Designing a nanobody against a Mesorhizobium DUF2604 protein

The target is a DUF2604 domain-containing protein from Mesorhizobium.

Target sequence: MKKLNETSTTAAGQATGSKNKITLIIVVNGDPVSVDANVNAPLHTVIGKALEMSGNVGQPPENWELKDAAGNVLDASKKIEDLGLVAGTKLFLSLRAGAAG

Starting nanobody, numbered sequentially rather than by an antibody scheme: QVQLVESGGGVVQPGRSLRLSCAASGSISDDYDMGWYRQAPGKQRELVASIYLKKGWTNYADSVKGRFTISRDNSKNTMYLQMNSLKPEDTAVYYCYAIEVGPGPYSGGDDYDYWGQGTQVTVSS

Backbone model:
Amino acid sequence: MKKLNETSTTAAGQATGSKNKITLIIVVNGDPVSVDANVNAPLHTVIGKALEMSGNVGQPPENWELKDAAGNVLDASKKIEDLGLVAGTKLFLSLRAGAAG
Amino acid sequence: QVQLVESGGGVVQPGRSLRLSCAASGSISDDYDMGWYRQAPGKQRELVASIYLKKGWTNYADSVKGRFTISRDNSKNTMYLQMNSLKPEDTAVYYCYAIEVGPGPYSGGDDYDYWGQGTQVTVSS
Repeated sequence: MKKLNETSTTAAGQATGSKNKITLIIVVNGDPVSVDANVNAPLHTVIGKALEMSGNVGQPPENWELKDAAGNVLDASKKIEDLGLVAGTKLFLSLRAGAAG
Repeated sequence: QVQLVESGGGVVQPGRSLRLSCAASGSISDDYDMGWYRQAPGKQRELVASIYLKKGWTNYADSVKGRFTISRDNSKNTMYLQMNSLKPEDTAVYYCYAIEVGPGPYSGGDDYDYWGQGTQVTVSS
């Protein structure tokens, strides 16, 4: 049982488990997987999970890039909320061109 | 049921090092991503470093790559951020976080994202 977090928290704590999640469809080399993404989290959180769910564990996430449907490479360090992504958005995950590992 | 507490912040001169700690009050499932954000006055919160616990995969912002290292102890209850070669632009409040990344669609209910209260790092002469 967690304590009340108002005594120690300035941003978010144990009680901030808000329902700020949206489902994103991540197409990993053509294979779609669905990932719940917290809009207050960086987009990169989606990359690691999508790789695990699709069985693509041979290359680290830093060797992959995430693109929107128009082919723009998204900045994975940005908050999902700041990128304007909405539930059901399809994103495309592939190895970076020229990735050495 | 988990509280995250940061420590290790302070005021240092450029070029010096600091190590931040993020202690968790309980067990965190390996289905979590843990890491550090920072926020400077007047700026948006930005990712610094993260680790996906299940696989040990790390990620770093370009601005800190090669200078900062994220790690965790053998108990996996404490995460560290080693910050070397600090610059004035690293001045910010640093927040640790733990976010569960589950399969979709969103199932609702009792999922929790955990955030620390922040520790100040100031790099100035």

All structures and outcomes here are computed predictions, not measurements.

1. Q: What does Ile99Phe, in the binder's CDR3 loop, do? A: It scores above the starting design and becomes the current lead. Isoleucine rests against target Ala41 alone, whereas phenylalanine also reaches Asn38 and Asn40, suggesting that a flat ring covers this patch better. The binder shifts, and its Asp33 gains a hydrogen bond to target Thr45, although its Lys54 comes near the like-charged target Lys49.

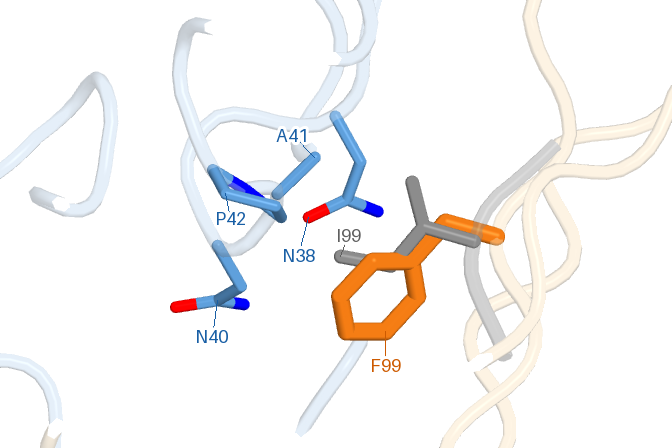
Ile99Phe, with the old side chain in gray, the new one in orange, and target Asn38, Asn40, Ala41 and Pro42 in blue. In every panel, a dashed line is a polar contact in that particular model; the description keeps to bonds found in a majority of the models.

2. Q: How does Asp111Ser in CDR3 fare? A: It scores far below the current lead. Aspartate lies against target Lys21, while serine only grazes Thr16, Gly17 and Lys21. Removing a negative charge beside lysine may be costly in this setting. Binder Asp33 also loses its bond to target Thr45, and binder Lys55 its contact with target Val57.

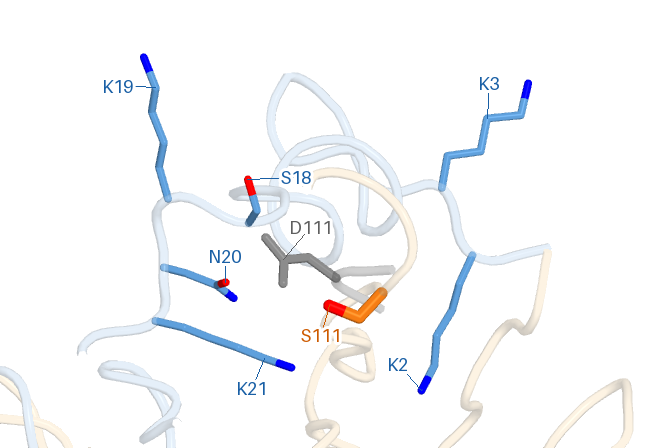
Asp111Ser beside target Ser18, Lys19, Asn20 and Lys21.

3. Q: What follows from Gly104Arg in CDR3? A: The variant scores below the current lead. Glycine makes a backbone-to-backbone hydrogen bond with target Ser34, on a strand; arginine instead meets target Lys21 in a shifted pose. Binder Glu100 gains a salt bridge to that lysine, but contacts with target Thr45 and Val57 go. Glycine's flexibility may be what allows the backbone pairing.

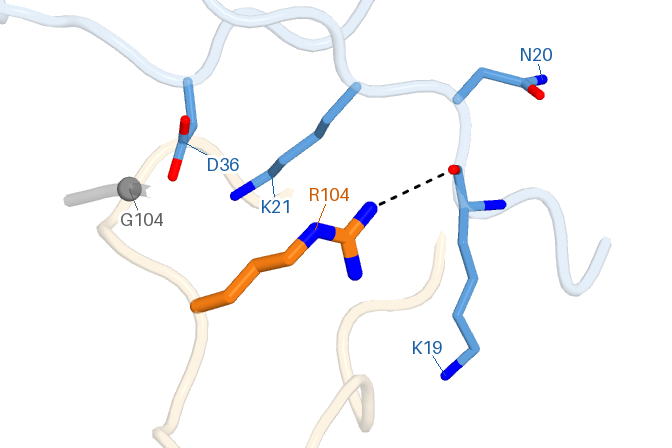
Gly104Arg near target Lys21 and Asp36, with the old binder laid onto the new pose.

4. Q: Where does Pro103Gly in CDR3 place the design? A: Below the current lead. Glycine gains a backbone hydrogen bond with target Asp36 but gives up proline's nonpolar contact with Met53, and contacts with target Thr45, Leu51 and Val57 disappear. Proline's ring probably helps by stiffening the loop as well as touching the target.

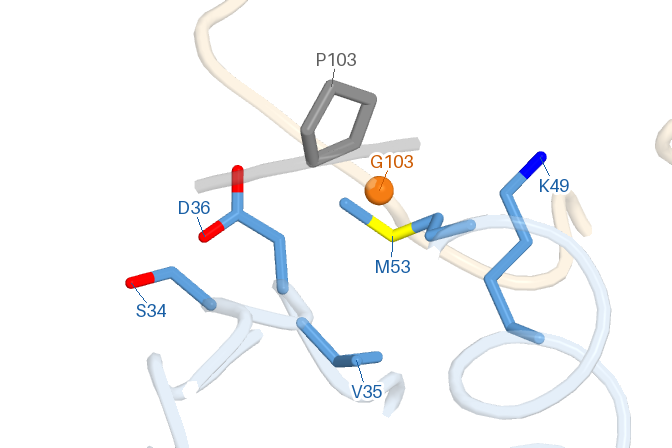
Pro103Gly with target Ser34, Asp36 and Met53.

5. Q: What happens when Ser50Arg in CDR2 joins Tyr97Phe and Phe99Trp in CDR3? A: Together they score below the current lead. Arginine leans on target Pro42 and His44, where serine only skims His44. Binder position 97 loses its faint touch on target Pro42, and tryptophan meets the same residues as phenylalanine. Elsewhere, contacts form with target Ser18 to Asn20 and break with Leu51, Val57 and Ser77. No single change can be blamed.

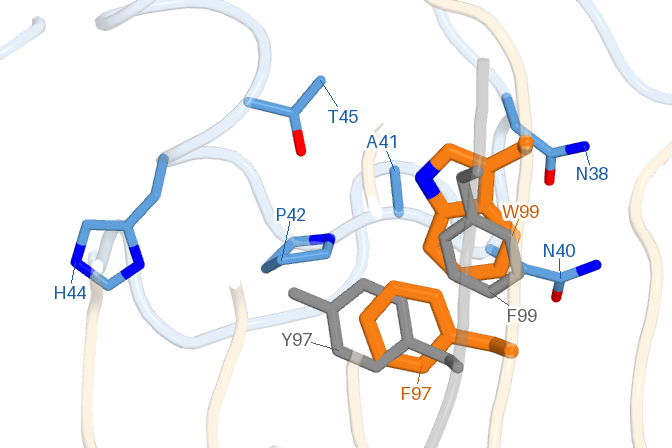
Phe99Trp and Tyr97Phe by target Asn38, Asn40, Ala41 and Pro42.

6. Q: What is the effect of Asp111Ala in CDR3? A: This design scores far below the current lead. Alanine loses the contact with target Lys21 and finds no lasting replacement. Contacts with target Thr45 and Val57 also go, despite gains at Asn20 and Ala12. As with serine, the result suggests that this stretch of the loop benefits from an acidic residue.

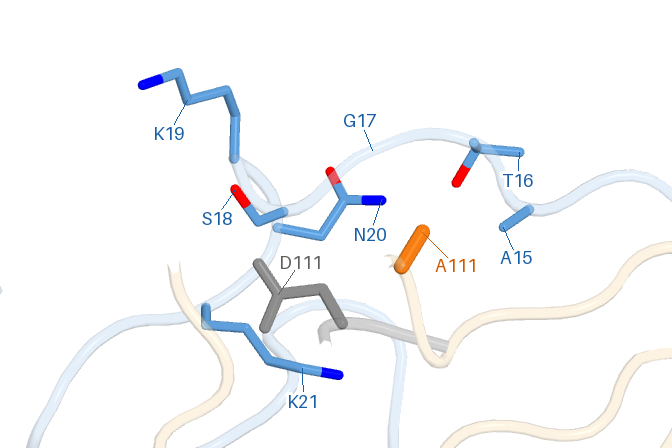
Asp111Ala alongside target residues Ala15 to Lys21.

7. Q: How do Thr58Asn in CDR2 and Tyr97Met and Pro105Leu in CDR3 fare together? A: They score far below the current lead, and the binder cannot be placed reliably. The original residues make only glancing contacts: threonine with target Glu62, tyrosine with Pro42, and proline with Thr23, Ser34 and Asp36. Such light contacts do not explain so large a drop.

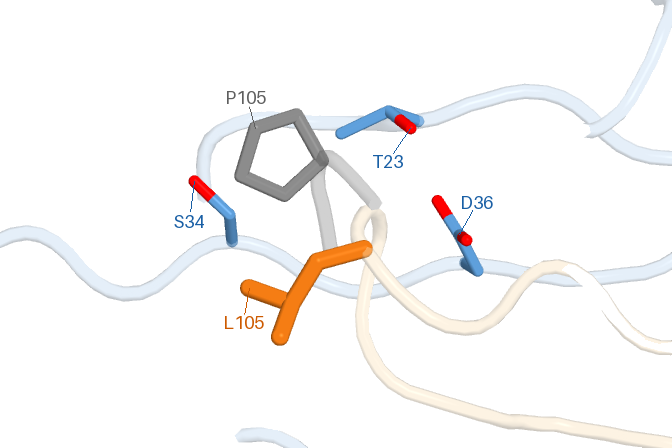
Pro105Leu near target Thr23, Ser34 and Asp36, with the variant laid onto the earlier design's pose.

8. Q: What about Asn59Leu in CDR2 with Phe99Met and Asp113Ile in CDR3? A: The combination scores far below the current lead, and its placement is uncertain. It replaces the asparagine against target His44, the ring over target Asn38, Asn40 and Ala41, and the aspartate bonded to Asn40. Isoleucine's side chain cannot make that hydrogen bond, but any of the changes could be responsible.

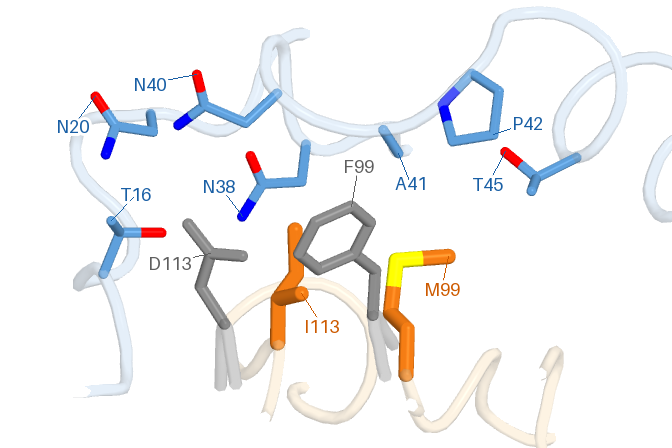
Asp113Ile and Phe99Met with target Asn20, Asn38, Asn40 and Ala41.

9. Q: What does Asp31Tyr in CDR1 do? A: It scores below the current lead. Both side chains only brush target Lys49, although aspartate offers a complementary charge. The pose moves, letting binder Glu100 engage target Lys21 and Asn38 and separating binder Lys54 from target Lys49. Lost contacts at target Thr45 and Val57 may outweigh those gains.

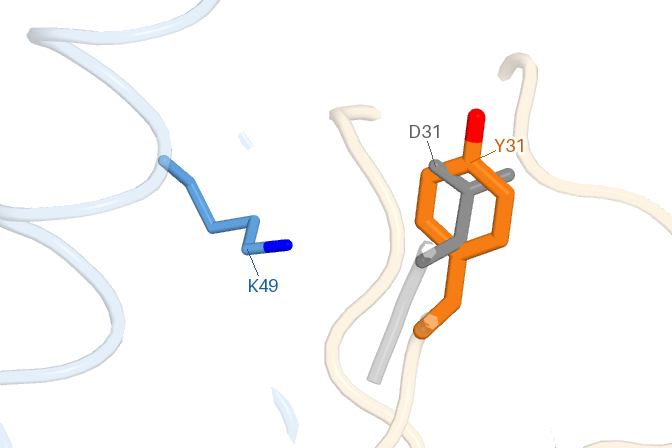
Asp31Tyr next to target Lys49.

10. Q: How does Pro105Val in CDR3 compare? A: It scores about level with the current lead and is not kept. Proline skims target Thr23, Ser34 and Asp36, while valine has no consistent partner. Other binder residues gain contacts with target Lys21 and Ala37 to no net benefit. This proline appears replaceable.

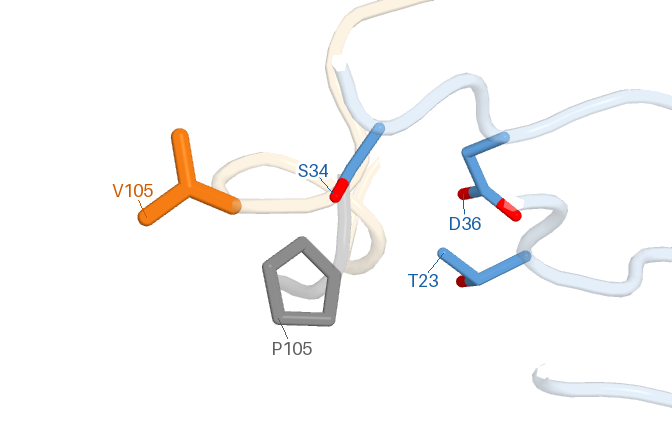
Pro105Val beside target Thr23, Ser34 and Asp36.

11. Q: What comes of Asp31Gly in CDR1 with Phe99Met and Gly108Ser in CDR3? A: The result scores far below the current lead, with no dependable model of the complex. The changes remove a charge near target Lys49, the ring over target Asn38, Asn40 and Ala41, and a glycine with no regular partner. Phe99Met, shared with trial 8, is a suspect but is not tested alone.

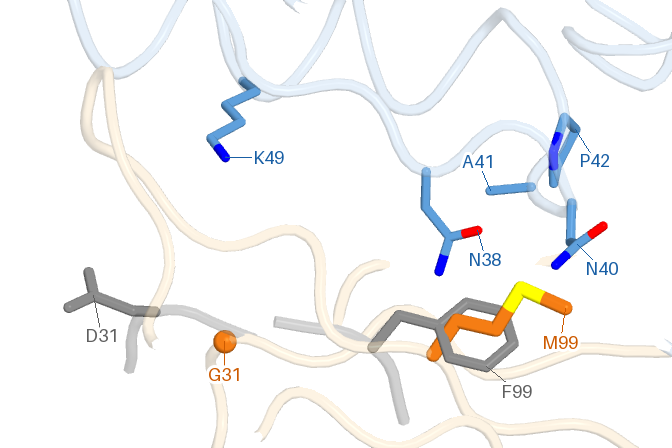
Phe99Met and Asp31Gly with target Asn38, Asn40, Ala41 and Lys49.

12. Q: What is the effect of Asp113Glu in CDR3? A: It scores above the current lead and is carried forward with Ile99Phe. Aspartate hydrogen-bonds to target Asn40; glutamate keeps that bond, adds bonds to Asn20 and Asn38, and lies against Asn38. The charge is unchanged, so the likely benefit is reach: an extra methylene brings the carboxylate among the asparagines' hydrogen-bond donors.

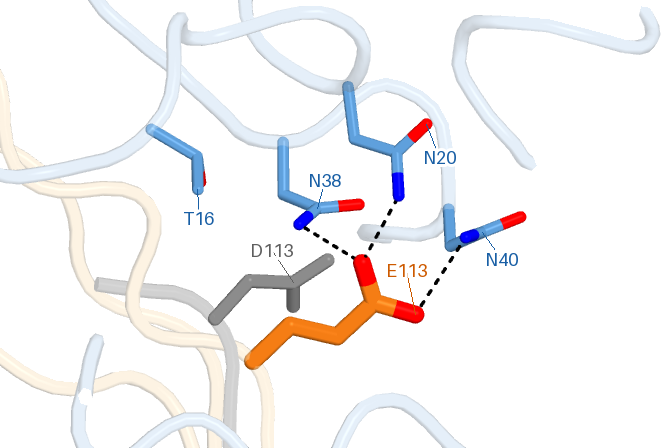
Asp113Glu with target Thr16, Asn20, Asn38 and Asn40.

13. Q: What follows from Tyr106Gly in CDR3? A: The variant scores about the same as the current lead, which stays in place. Tyrosine hardly reaches target Asp36, whereas glycine hydrogen-bonds to it through the backbone. Binder Asp111 loses contact with target Ser18. The aromatic ring seems to contribute little, or the new bond offsets its loss.

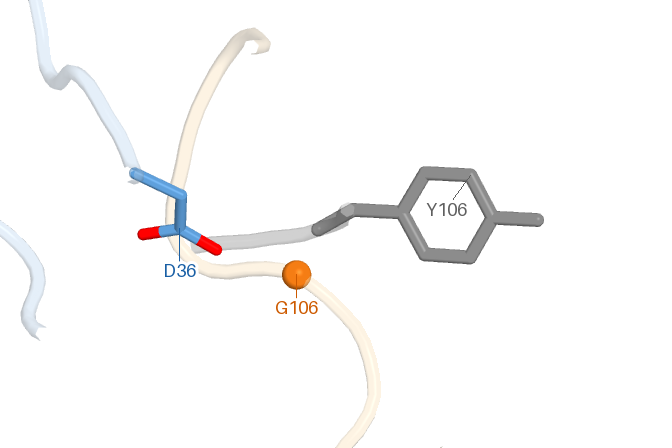
Tyr106Gly next to target Asp36.

14. Q: How does Lys55Tyr in CDR2 fare with Gly109Asp and Asp111Ser in CDR3? A: The set scores above the current lead, and all three changes are kept. Tyrosine retains lysine's contact with target Val57 and adds Glu52, while binder Trp57 gains target Pro60. Binder position 109 trades a light touch on target Ser18 for a backbone hydrogen bond to Lys21, and position 111 likewise moves its contact from Ser18 to Lys21. Asp111Ser alone scores far below an earlier lead, so context matters. The new aspartate may restore the lost charge, but no change is isolated here.

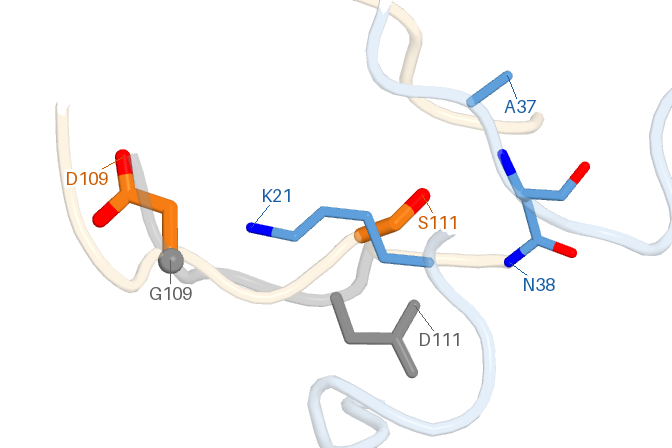
Asp111Ser and Gly109Asp near target Lys21, Ala37 and Asn38, with the old binder laid onto the new pose.

15. Q: What do Glu100Asp, Ser111Thr and Glu113Asp, all in CDR3, do together? A: They score far below the current lead. Binder position 100, previously peripheral, gains a salt bridge to target Lys21 and a backbone bond to Asn38. Threonine bonds to the backbone of target Ser18 instead of resting on Lys21, and binder Asp113 bonds to target Asn40 as well as Asn38. However, the pose shifts, and binder Asp33, Tyr52 and Phe99 lose target Thr45, Lys49 and Asn38, respectively. New polar bonds apparently cannot make up for that disruption.

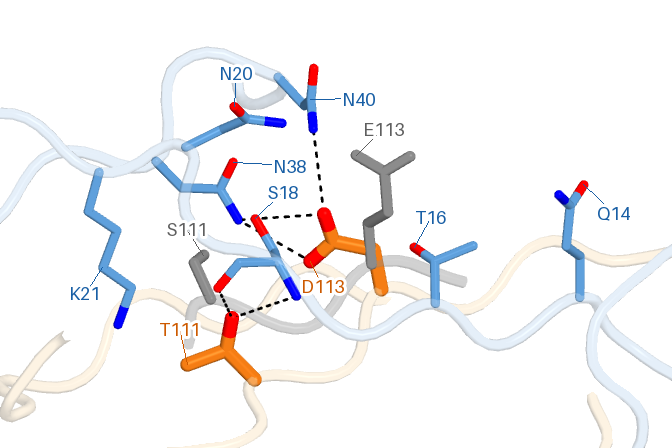
Glu113Asp and Ser111Thr with target Ser18, Lys21, Asn38 and Asn40.

16. Q: Where does Pro103Tyr in CDR3 place the design? A: Below the current lead. Tyrosine touches target Met53 as proline does, but binder Asp31 loses its salt bridge to target Lys49, and contacts with target Ala37 and Gly17 go. With glycine also scoring lower here, proline's hold on loop shape seems to matter beyond its contact.

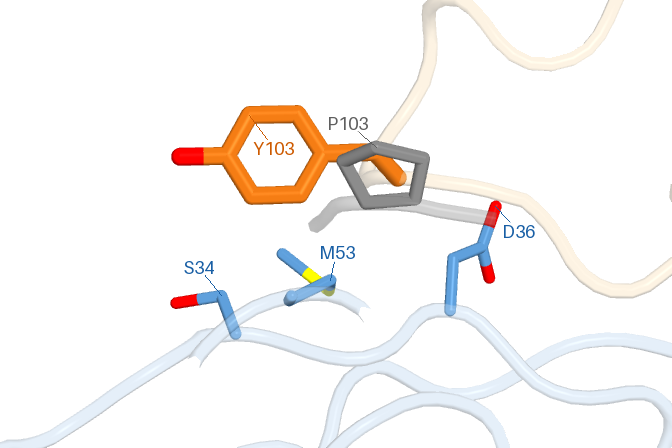
Pro103Tyr beside target Ser34, Asp36 and Met53.

17. Q: What about Phe99Val, Gly104Ser and Tyr114Arg, all in CDR3? A: This design scores far below the current lead. Valine keeps target Ala41 but loses Asn38 and Asn40, serine loses the backbone pairing with target Ser34, and arginine lacks tyrosine's slight contact with target Gly13 and Gln14. The binder moves, rearranging its framework contacts and breaking its CDR1 bonds to target Thr45 and Lys49. This agrees with trials 1 and 3, though the causes cannot be separated.

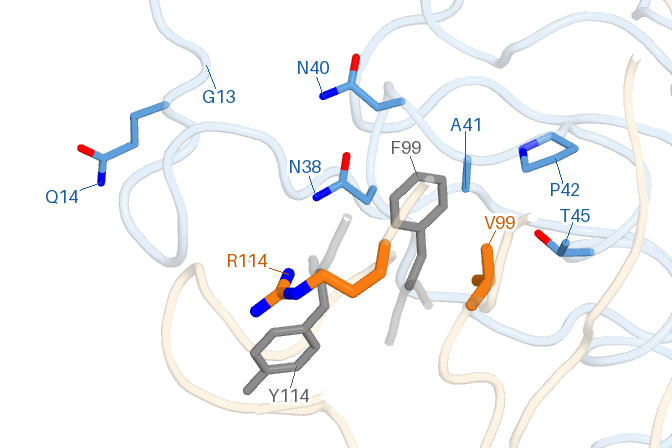
Phe99Val and Tyr114Arg with target Gly13, Gln14, Asn38, Asn40 and Ala41.

18. Q: How does Glu100Ser in CDR3 compare? A: It scores roughly even with the current lead and is not adopted. Glutamate only grazes target Asp36, Ala37 and Asn38, and serine makes no persistent contact. Binder Asp110 loses target Gly17 at little apparent cost. The glutamate's charge seems dispensable in this pose.

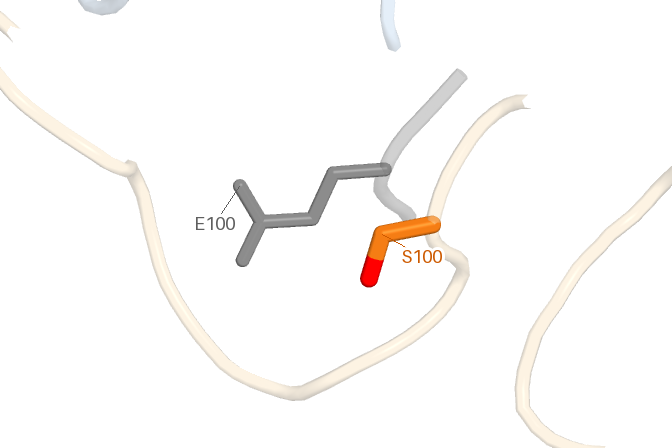
Glu100Ser, with no target residue close enough to be drawn.

The best design comes from trial 14 and carries Lys55Tyr, Ile99Phe, Gly109Asp, Asp111Ser and Asp113Glu. It scores far above the start, and its interface is predicted with moderate confidence.

Final sequence: QVQLVESGGGVVQPGRSLRLSCAASGSISDDYDMGWYRQAPGKQRELVASIYLKYGWTNYADSVKGRFTISRDNSKNTMYLQMNSLKPEDTAVYYCYAFEVGPGPYSGDDSYEYWGQGTQVTVSS

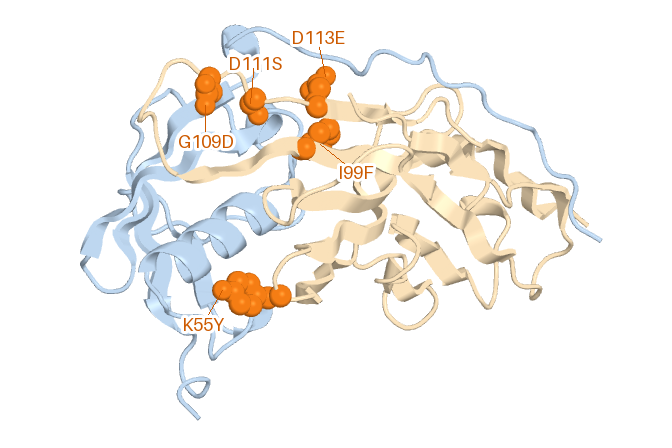
The whole final complex, with the target in pale blue, the binder in pale orange and the side chains that differ from the start as orange spheres.

What does this target want from a binder? Around target Asn38, Asn40 and Ala41, the predictions favor a phenyl ring at binder position 99 and the longer acid, glutamate, at 113, each supported by a single change. They also favor binder Pro103 against target Met53, with Gly102 and Gly104 pairing with the backbone of target Asp36 and Ser34. Near target Lys21, they appear to prefer an aspartate at binder position 109 or 111.

Along the target surface from Gly48 to Pro61, the favored model places the binder's aromatic Tyr52, Tyr55 and Trp57. Polar partners flank them: binder Lys54 with target Glu52, binder Asp31 with target Lys49, and binder Asp33 with target Thr45. Most of these are modelled contacts that no trial tests individually.

The predictions tolerate serine at binder position 100, valine at 105 and glycine at 106. They disfavor replacing binder Asp31, Pro103 or Gly104, and removing the acid at 111 on its own; every combination that replaces Phe99 also scores lower. Overall, they favor extending existing contacts and avoiding changes that gain new bonds at the expense of those with target Thr45, Lys49 and Val57.